# Nanobody against a bacterial acyl carrier protein

The surface covered by the binder is one face of acyl carrier protein, the small bacterial protein that carries growing fatty acid chains. Its center is greasy, with the target's I42, A46, I61 and P62. Around that patch sit acidic side chains, chiefly E49, E58 and E59 on the helices and D37 in a loop. The loop from R53 to I56 borders one side, and F30, I31 and V36 border another.

The binder is a nanobody. None of what follows has been checked at the bench; structures and outcomes alike are computed predictions. Numbering runs sequentially along each chain as shown, not by an antibody scheme.

Target, acyl carrier protein: MSDSFENEMRDLVSDITEVPADKLIPEADFIDDLDVDSLKAIEIVAAVEKKYRVVIPEEDIPKLRNLAEITSYVNKLRQN

Starting nanobody: QVQLQESGGGLVQAGGSLRLSCAASGTISGILSAGWYRQAPGKERELVAGITFSGSTNYADSVKGRFTISRDNAKNTVYLQMNSLKPEDTAVYYCAVKILNWGAPDPFNEYWGQGTQVTVSS

The predicted pose of the binder on its target:
Amino acid sequence: MSDSFENEMRDLVSDITEVPADKLIPEADFIDDLDVDSLKAIEIVAAVEKKYRVVIPEEDIPKLRNLAEITSYVNKLRQN
Amino acid sequence: QVQLQESGGGLVQAGGSLRLSCAASGTISGILSAGWYRQAPGKERELVAGITFSGSTNYADSVKGRFTISRDNAKNTVYLQMNSLKPEDTAVYYCAVKILNWGAPDPFNEYWGQGTQVTVSS
Repeated sequence: MSDSFENEMRDLVSDITEVPADKLIPEADFIDDLDVDSLKAIEIVAAVEKKYRVVIPEEDIPKLRNLAEITSYVNKLRQN
Repeated sequence: QVQLQESGGGLVQAGGSLRLSCAASGTISGILSAGWYRQAPGKERELVAGITFSGSTNYADSVKGRFTISRDNAKNTVYLQMNSLKPEDTAVYYCAVKILNWGAPDPFNEYWGQGTQVTVSS
């Protein structure tokens, strides 16, 4: 997992959620730690699909709880 | 906790158009996906059009090219534009939405509207 890709993801999430990038540490929980709501979660996943041209199944959306998880998930999809 | 308000149905002549709306209100976290279904007398309920969280759409073969589903996430509203209506489109139309409640143990909830009558006369 490269710092550059994680930083791209951090900037994307920060723009959507309006959470400052310096508070988006990799293991901070979007809901519990950062108070991100479900609409913002949907917007993040939709934006990720568009930017990286991947398909994210609806059943996987609730599993993507922090920056590290979404970054790792997208990397895995791009390798398949 | 979530209410769906359907509107836009009614009586229209063949070849005409209607726009159905489905506005979700109450304790709304976010509409993940939505669909319009219809049921004519004596027939099973069928999917007419669906739309995903990313905006991808699907349609029943019988309505392709005539109907368009869309969504306005800021208004929690889903639309069905129905053009070139035919008598066989006569049915009760139902909106269904899937809501994501991200922090909940069961994060997906599905809600249905009460239905709106569309009648297409020849």

In the starting model, all three binder loops took part. In CDR1, L32 packed against the target's I42 and E58, and S33 hydrogen-bonded to E58. In CDR2, F53 lay over V45, A46, E49, E58 and I61, while S54 hydrogen-bonded to E49. In CDR3, K98 formed a salt bridge with E58, L100 and W102 covered the area around S38, and P107 and F108 reached P62. This design was the first baseline.

## 1. G30A + L100F + D106R

Owing to G30A + L100F + D106R, the complex was predicted to weaken greatly, so the baseline stayed as it was. In the baseline, binder L100 packed on the target's S38 and I42, and its backbone hydrogen-bonded to S38. G30 only grazed I42, and D106 had no lasting contact. The variant's placement was too uncertain to read new contacts from. The larger ring at 100 may have crowded a filled spot, but the three changes came together.

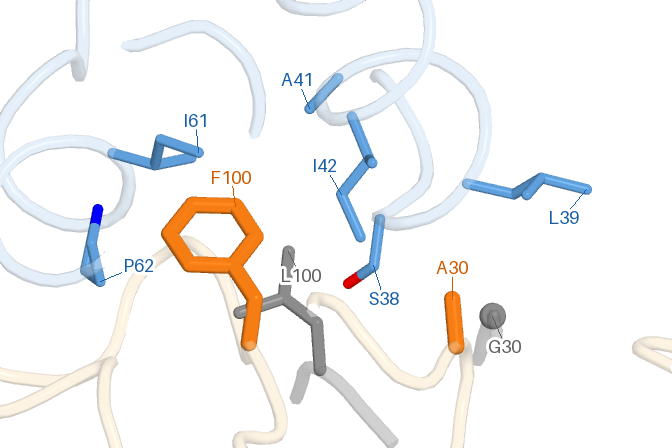
L100F + G30A near target residues S38, L39, A41, I42, I61 and P62, with the old side chains gray, the new ones orange and the target's residues blue. Throughout, dashed lines are the polar contacts of just the one model drawn; some don't hold up in repeat predictions, and the text doesn't count them.

## 2. S29L + L32D + F53Y

What was modeled in this case was S29L + L32D + F53Y, and it appeared to impair binding to the target severely. The baseline was kept. There, the backbone of binder S29 paired with that of the target's L39, L32 packed on I42 and E58, and F53 covered a broad patch from V45 to I61. No trustworthy arrangement emerged for the variant. A likely contributor was L32D, which would set a negative charge beside the target's own negative E58.

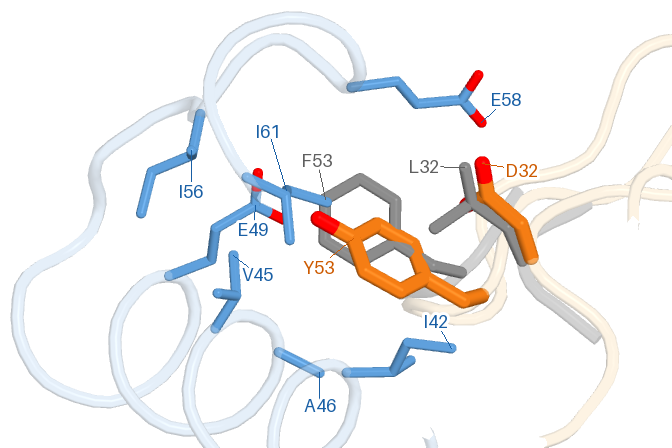
F53Y + L32D, laid onto the earlier design's pose, near target residues I42, V45, A46, E49, I56, E58 and I61.

## 3. I31V + L32F + P107A

Modeling suggested that, upon I31V + L32F + P107A, the binder lost a great deal of affinity for the target, and the baseline did not change. Binder L32 had packed on the target's I42 and E58, P107 had rested on P62, and I31 had made only slight contact with I42. The new model was not dependable enough to show what replaced them. All three new residues are still nonpolar, so the old contacts alone do not explain so large a drop.

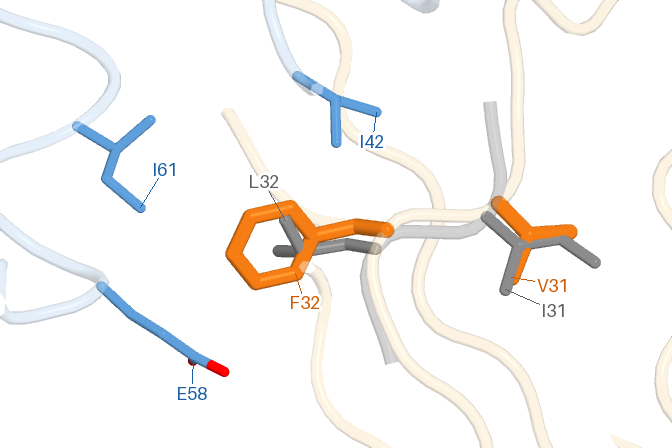
L32F + I31V near target residues I42, E58 and I61.

## 4. S33F + S54D + N101G

Owing to S33F + S54D + N101G, the complex was expected to weaken greatly, leaving the baseline in place. Two of the replaced binder residues had hydrogen-bonded to acidic target residues: S33 to E58 and S54 to E49. N101 had merely brushed S38. The variant's pose could not be relied on. Part of the loss may have come from S54D, since aspartate and the target's E49 are both negative and should repel each other.

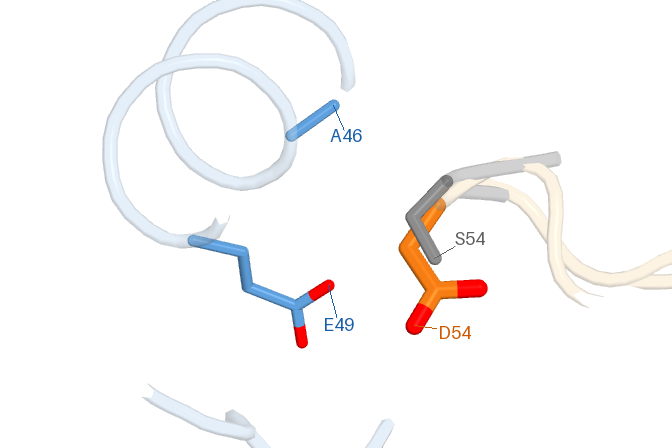
S54D, laid onto the earlier design's pose, near target residues A46 and E49.

## 5. T52R + S56Y

What was modeled in this case was T52R + S56Y, and it appeared to enhance binding to the target. Both changes were carried into the new baseline. Neither T52 nor S56 had held a steady contact. Binder R52 now formed salt bridges with the target's E49 and E58, packed on V55 and hydrogen-bonded to the backbone of I56. Y56 packed on E49 and V55 and hydrogen-bonded to the backbone of E49.

Nearby, L32 gained I61 and S54 packed on E49, while F53 gained E43 but gave up V45, E49 and E58. The positive charge between two acids probably helped, though the trial does not separate it from the tyrosine.

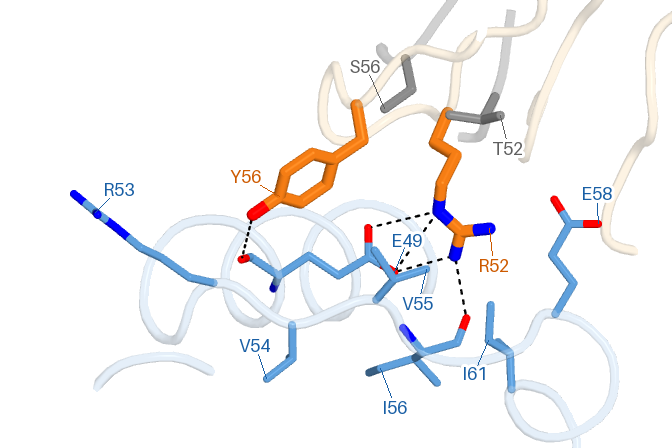
T52R + S56Y near target residues E49, R53, V54, V55, I56, E58 and I61.

## 6. S29R + G30A + F53A

Modeling suggested that, upon S29R + G30A + F53A, the binder gained affinity for the target, and all three changes joined the baseline. Binder A30 now packed on the target's S38 and I42, where G30 had hardly reached I42. R29 held no steady contact, and S29 before it had only skimmed S38 and L39. F53 had packed on L39, I42, E43 and A46, whereas A53 did little more than touch I42 and A46. The contacts do not fully account for the gain, because more packing was lost at 53 than was won at 30.

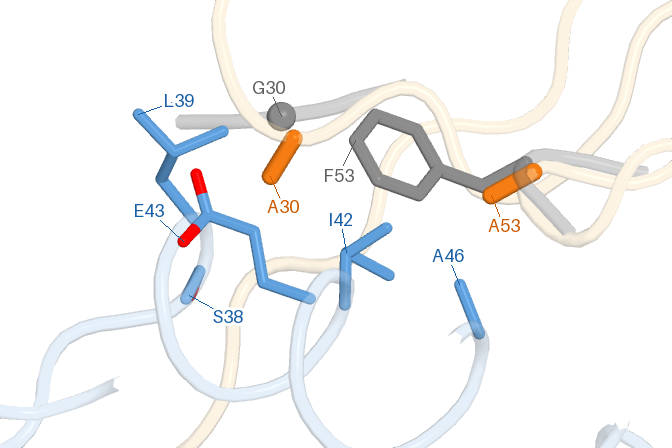
F53A + G30A near target residues S38, L39, I42, E43 and A46.

## 7. R52T + A53F + Y56I

Owing to R52T + A53F + Y56I, the complex was predicted to weaken greatly, and the baseline stood. Binder F53 packed widely again, on the target's I42, V45, A46, E49, E58 and I61. T52 and I56, however, had no steady contact, so the salt bridges to E49 and E58 and the hydrogen bonds to the backbones of I56 and E49 were gone. A30 gained L39, while L32 lost I61 and S54 no longer packed on E49. Losing the positive charge opposite two acids likely cost more than the phenylalanine returned.

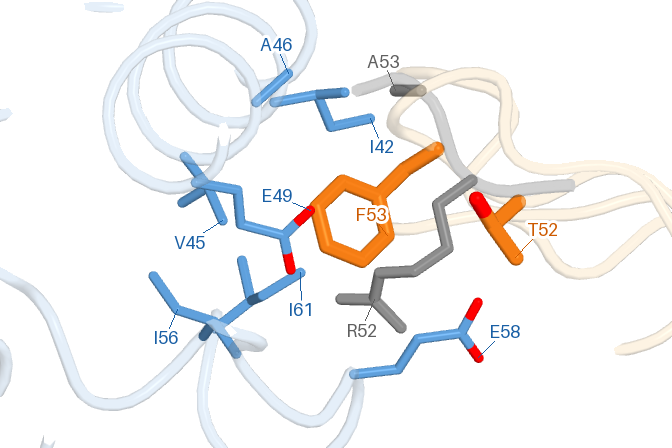
A53F + R52T near target residues I42, V45, A46, E49, I56, E58 and I61.

## 8. Y56S + K98T + F108Y

What was modeled in this case was Y56S + K98T + F108Y, and it appeared to impair binding to the target severely; the baseline was retained. Binder S56 lost every steady contact Y56 had made with E49 and V55. T98 barely met E58, where K98 had formed a salt bridge. Y108 kept E59 but dropped E58 and P62. R52 also lost its salt bridge with E58 and its packing on V55, S54 lost its packing on E49, and A30 picked up L39. Trading a charged and an aromatic residue for small polar ones plausibly left the acidic edge poorly matched.

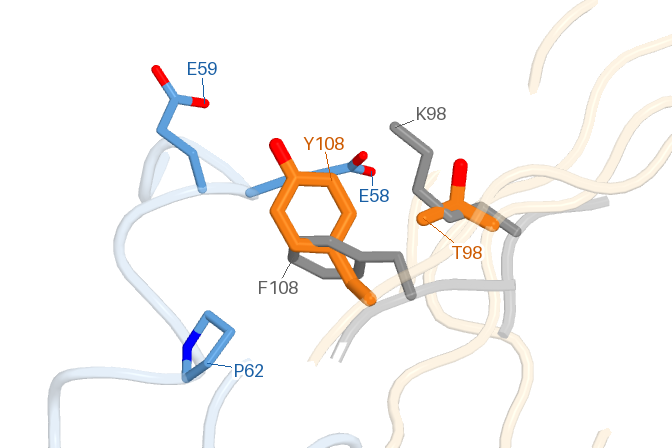
F108Y + K98T near target residues E58, E59 and P62.

## 9. R52K + A53V + W102Y

Modeling suggested that, upon R52K + A53V + W102Y, the binder lost a great deal of affinity for the target, so the baseline remained. Binder W102 had been its broadest contact, packing on the target's F30, I31, V36, S38, A41, P62 and R65 and hydrogen-bonding to the backbone of P62. R52 had bridged E49 and E58, and A53 had done little. The variant gave no reliable pose. Lysine keeps the positive charge at 52, so the smaller ring at 102 may have mattered, but this trial cannot isolate it.

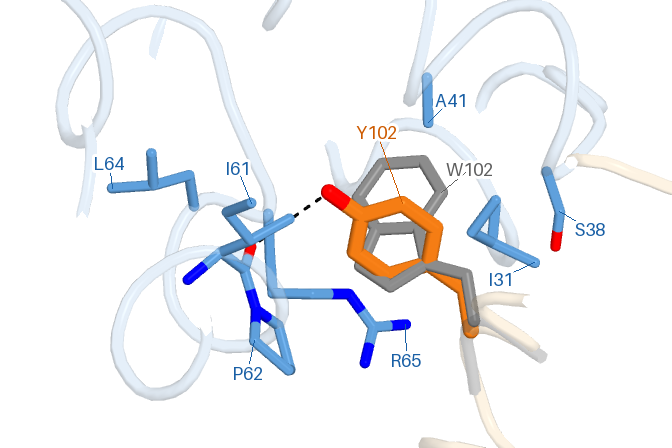
W102Y near target residues I31, S38, A41, I61, P62, L64 and R65.

## 10. L100I + N101T + F108A

Owing to L100I + N101T + F108A, the complex was computed to weaken greatly, and the baseline was unchanged. Binder I100 packed on the target's I42 and P62 but lost both its packing on S38 and the backbone hydrogen bond there. T101 lost the faint touch N101 had made with S38. A108 reached nothing, where F108 had covered E58, E59 and P62. W102 also lost V36 and its hydrogen bond to the backbone of P62. Alanine is probably too small to do phenylalanine's work at 108.

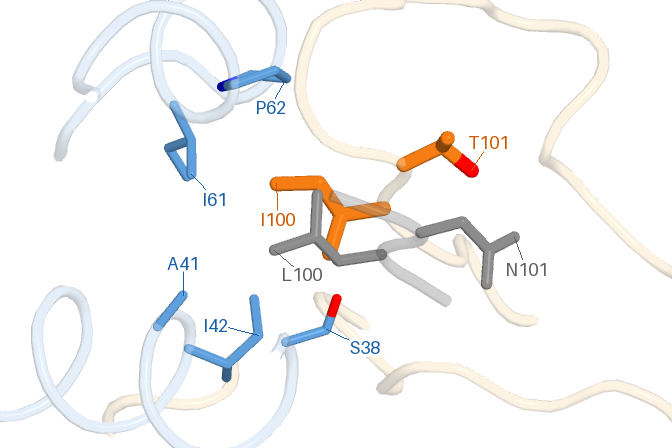
L100I + N101T near target residues S38, A41, I42, I61 and P62.

## 11. L32V + A34M + E110D

What was modeled in this case was L32V + A34M + E110D, and it appeared to enhance binding to the target. All three changes were carried forward. Binder V32 kept the target's I42 and E58 but gave up I61. Positions 34 and 110 had no steady target contact before or after. Elsewhere, R29 formed a salt bridge with D37, L100 added P62, and K98 packed on E58 instead of forming a salt bridge with it. The new pairing of opposite charges at R29 and D37 may have helped, but the contacts do not show which change brought it about.

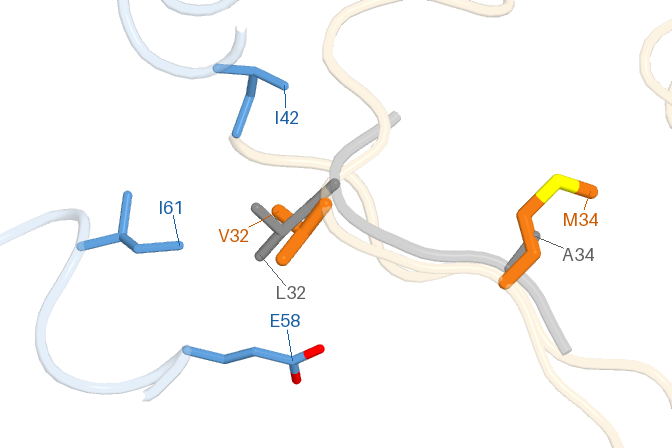
L32V + A34M near target residues I42, E58 and I61.

## 12. A30Y + G103P + F108Y

Modeling suggested that, upon A30Y + G103P + F108Y, the binder lost a great deal of affinity for the target, and the baseline held. The changed residues kept fair contact: Y30 packed on the target's S38 and L39, and Y108 packed on E58 and P62 and hydrogen-bonded to the backbone of E58, though it left E59. P103 lost a marginal touch on I31. The clearer losses lay elsewhere, in the salt bridge from R29 to D37 and in L100's packing and backbone hydrogen bond at S38. The bulk of Y30 may have disturbed its neighbor R29.

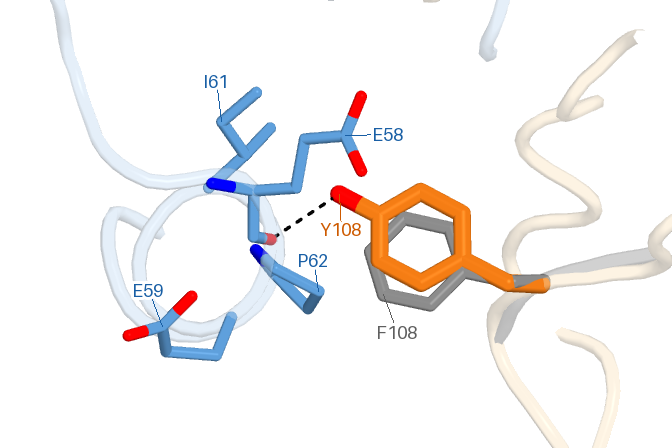
F108Y near target residues E58, E59, I61 and P62.

## 13. R52T + L100F + F108L

Owing to R52T + L100F + F108L, the complex was predicted to weaken greatly, and the baseline was kept. Binder F100 packed more widely, on the target's S38, A41, I42, I61 and P62, but lost the backbone hydrogen bond to S38. T52 scarcely met E49, and L108 kept only P62. W102 lost its packing on S38 and its hydrogen bond to the backbone of P62. Extra greasy contact at 100 apparently did not make up for the missing charge at 52 and the other losses.

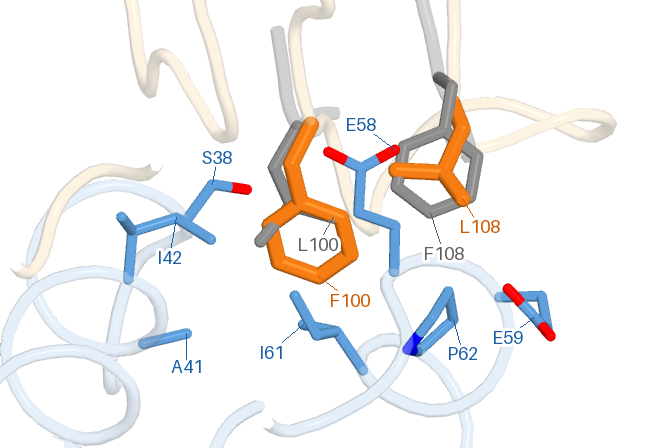
L100F + F108L near target residues S38, A41, I42, E58, E59, I61 and P62.

## 14. R52W + W102Q

What was modeled in this case was R52W + W102Q, and it appeared to impair binding to the target severely, so the baseline stayed. Binder R52 had held the target's E49 and E58 by salt bridges, and W102 had packed from F30 across to P62 and R65. The variant did not settle into a dependable pose. The pair removed a positive charge facing acids and a large aromatic from a greasy area, and either loss could plausibly have hurt.

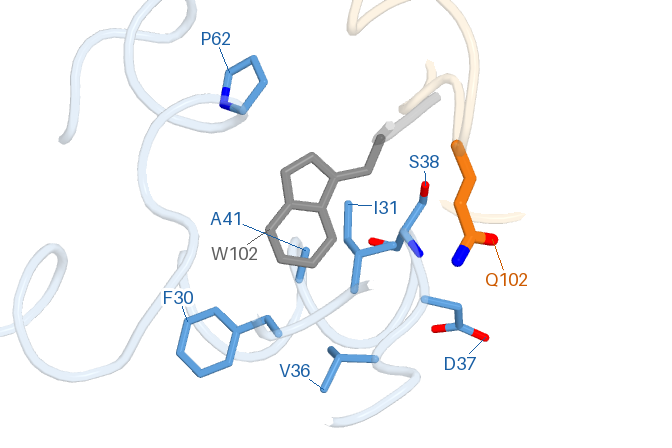
W102Q, laid onto the earlier design's pose, near target residues F30, I31, V36, D37, S38, A41 and P62.

## 15. S33R + S54D + G103M

Modeling suggested that, upon S33R + S54D + G103M, the binder lost a great deal of affinity for the target, leaving the baseline as before. Binder S33 had hydrogen-bonded to E58, S54 had packed on A46 and E49 and hydrogen-bonded to E49, and G103 had just touched I31. No new contacts could be read with confidence. Arginine's charge should suit E58, so charge does not explain a problem at 33; at 54, repulsion between aspartate and E49 is the likelier one.

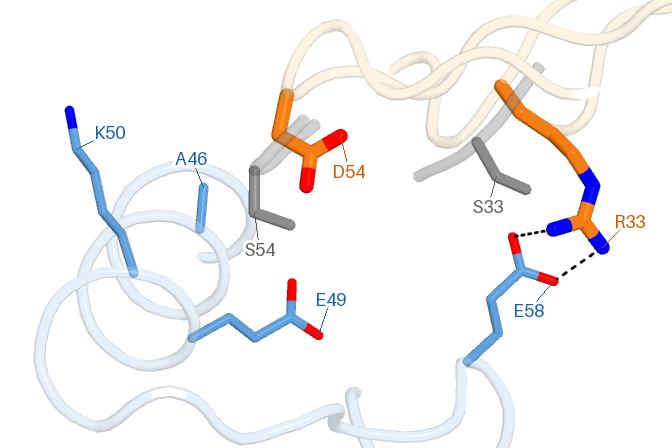
S54D + S33R near target residues A46, E49, K50 and E58.

## 16. V32L + Y56R + K98T

Owing to V32L + Y56R + K98T, the complex was modeled to weaken greatly, and the baseline was not replaced. Binder L32 packed on the target's I42 and E58, just as V32 had. R56 kept V55 but lost its contacts with E49, including the hydrogen bond to that residue's backbone. T98 no longer packed on E58, and L100 lost P62. With contacts at 32 unchanged, the losses at 56 and 98 are the likelier causes, though they cannot be told apart.

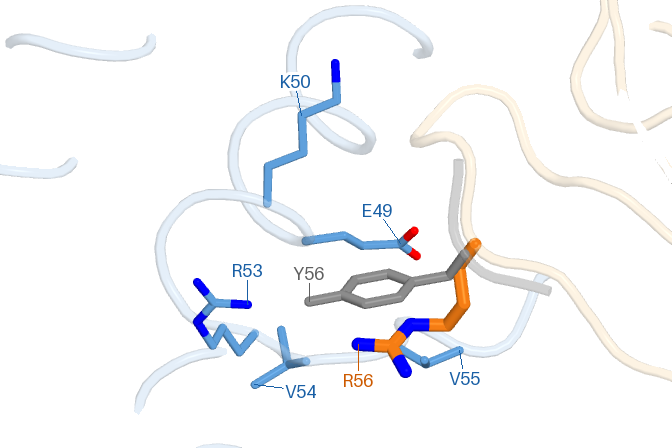
Y56R near target residues E49, K50, R53, V54 and V55.

## The final design

The best design was the baseline set in trial 11, which carries S29R, G30A, L32V, A34M, T52R, F53A, S56Y and E110D. It was predicted to bind far better than the start, with a confidently modeled interface.

Final nanobody: QVQLQESGGGLVQAGGSLRLSCAASGTIRAIVSMGWYRQAPGKERELVAGIRASGYTNYADSVKGRFTISRDNAKNTVYLQMNSLKPEDTAVYYCAVKILNWGAPDPFNDYWGQGTQVTVSS

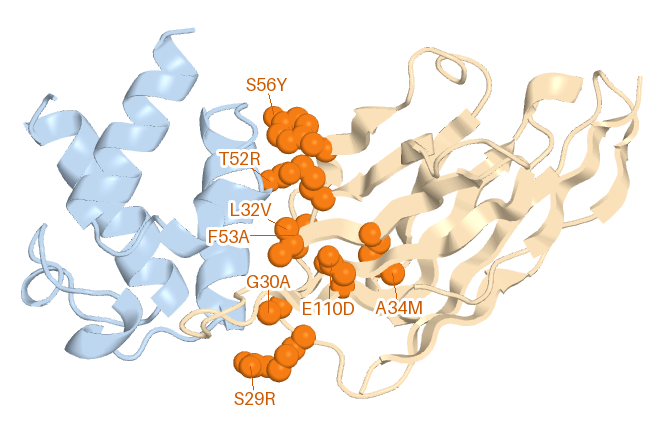
The whole final complex, with the target pale blue, the binder pale orange and the side chains that differ from the start shown as orange spheres.

## What this target wants from a binder

No change was tried alone, so these lessons are what the predictions favor, not proven rules.

The acidic rim favors positive charge at the right places. Binder R52, between the target's E49 and E58, is the clearest case: threonine, lysine and tryptophan there all appeared in trials that fared far worse. K98 beside E58 and R29 near D37 fit the same picture. Negative side chains facing the rim are best avoided, as L32D and S54D suggest. The small serines at 33 and 54 already hydrogen-bond to E58 and E49.

Tyrosine is favored at 56, where it reaches E49 and V55; serine, isoleucine and arginine kept less contact.

The greasy center favors a close fit over sheer size. W102 and F108 call for large aromatics, L100 for leucine, and 32 for a modest nonpolar residue such as valine. At 53, alanine sufficed once R52 and Y56 were present, and restoring phenylalanine did not offset their loss. More packing by one side chain is therefore a poor guide if it comes at the expense of the charge pairs and hydrogen bonds around it.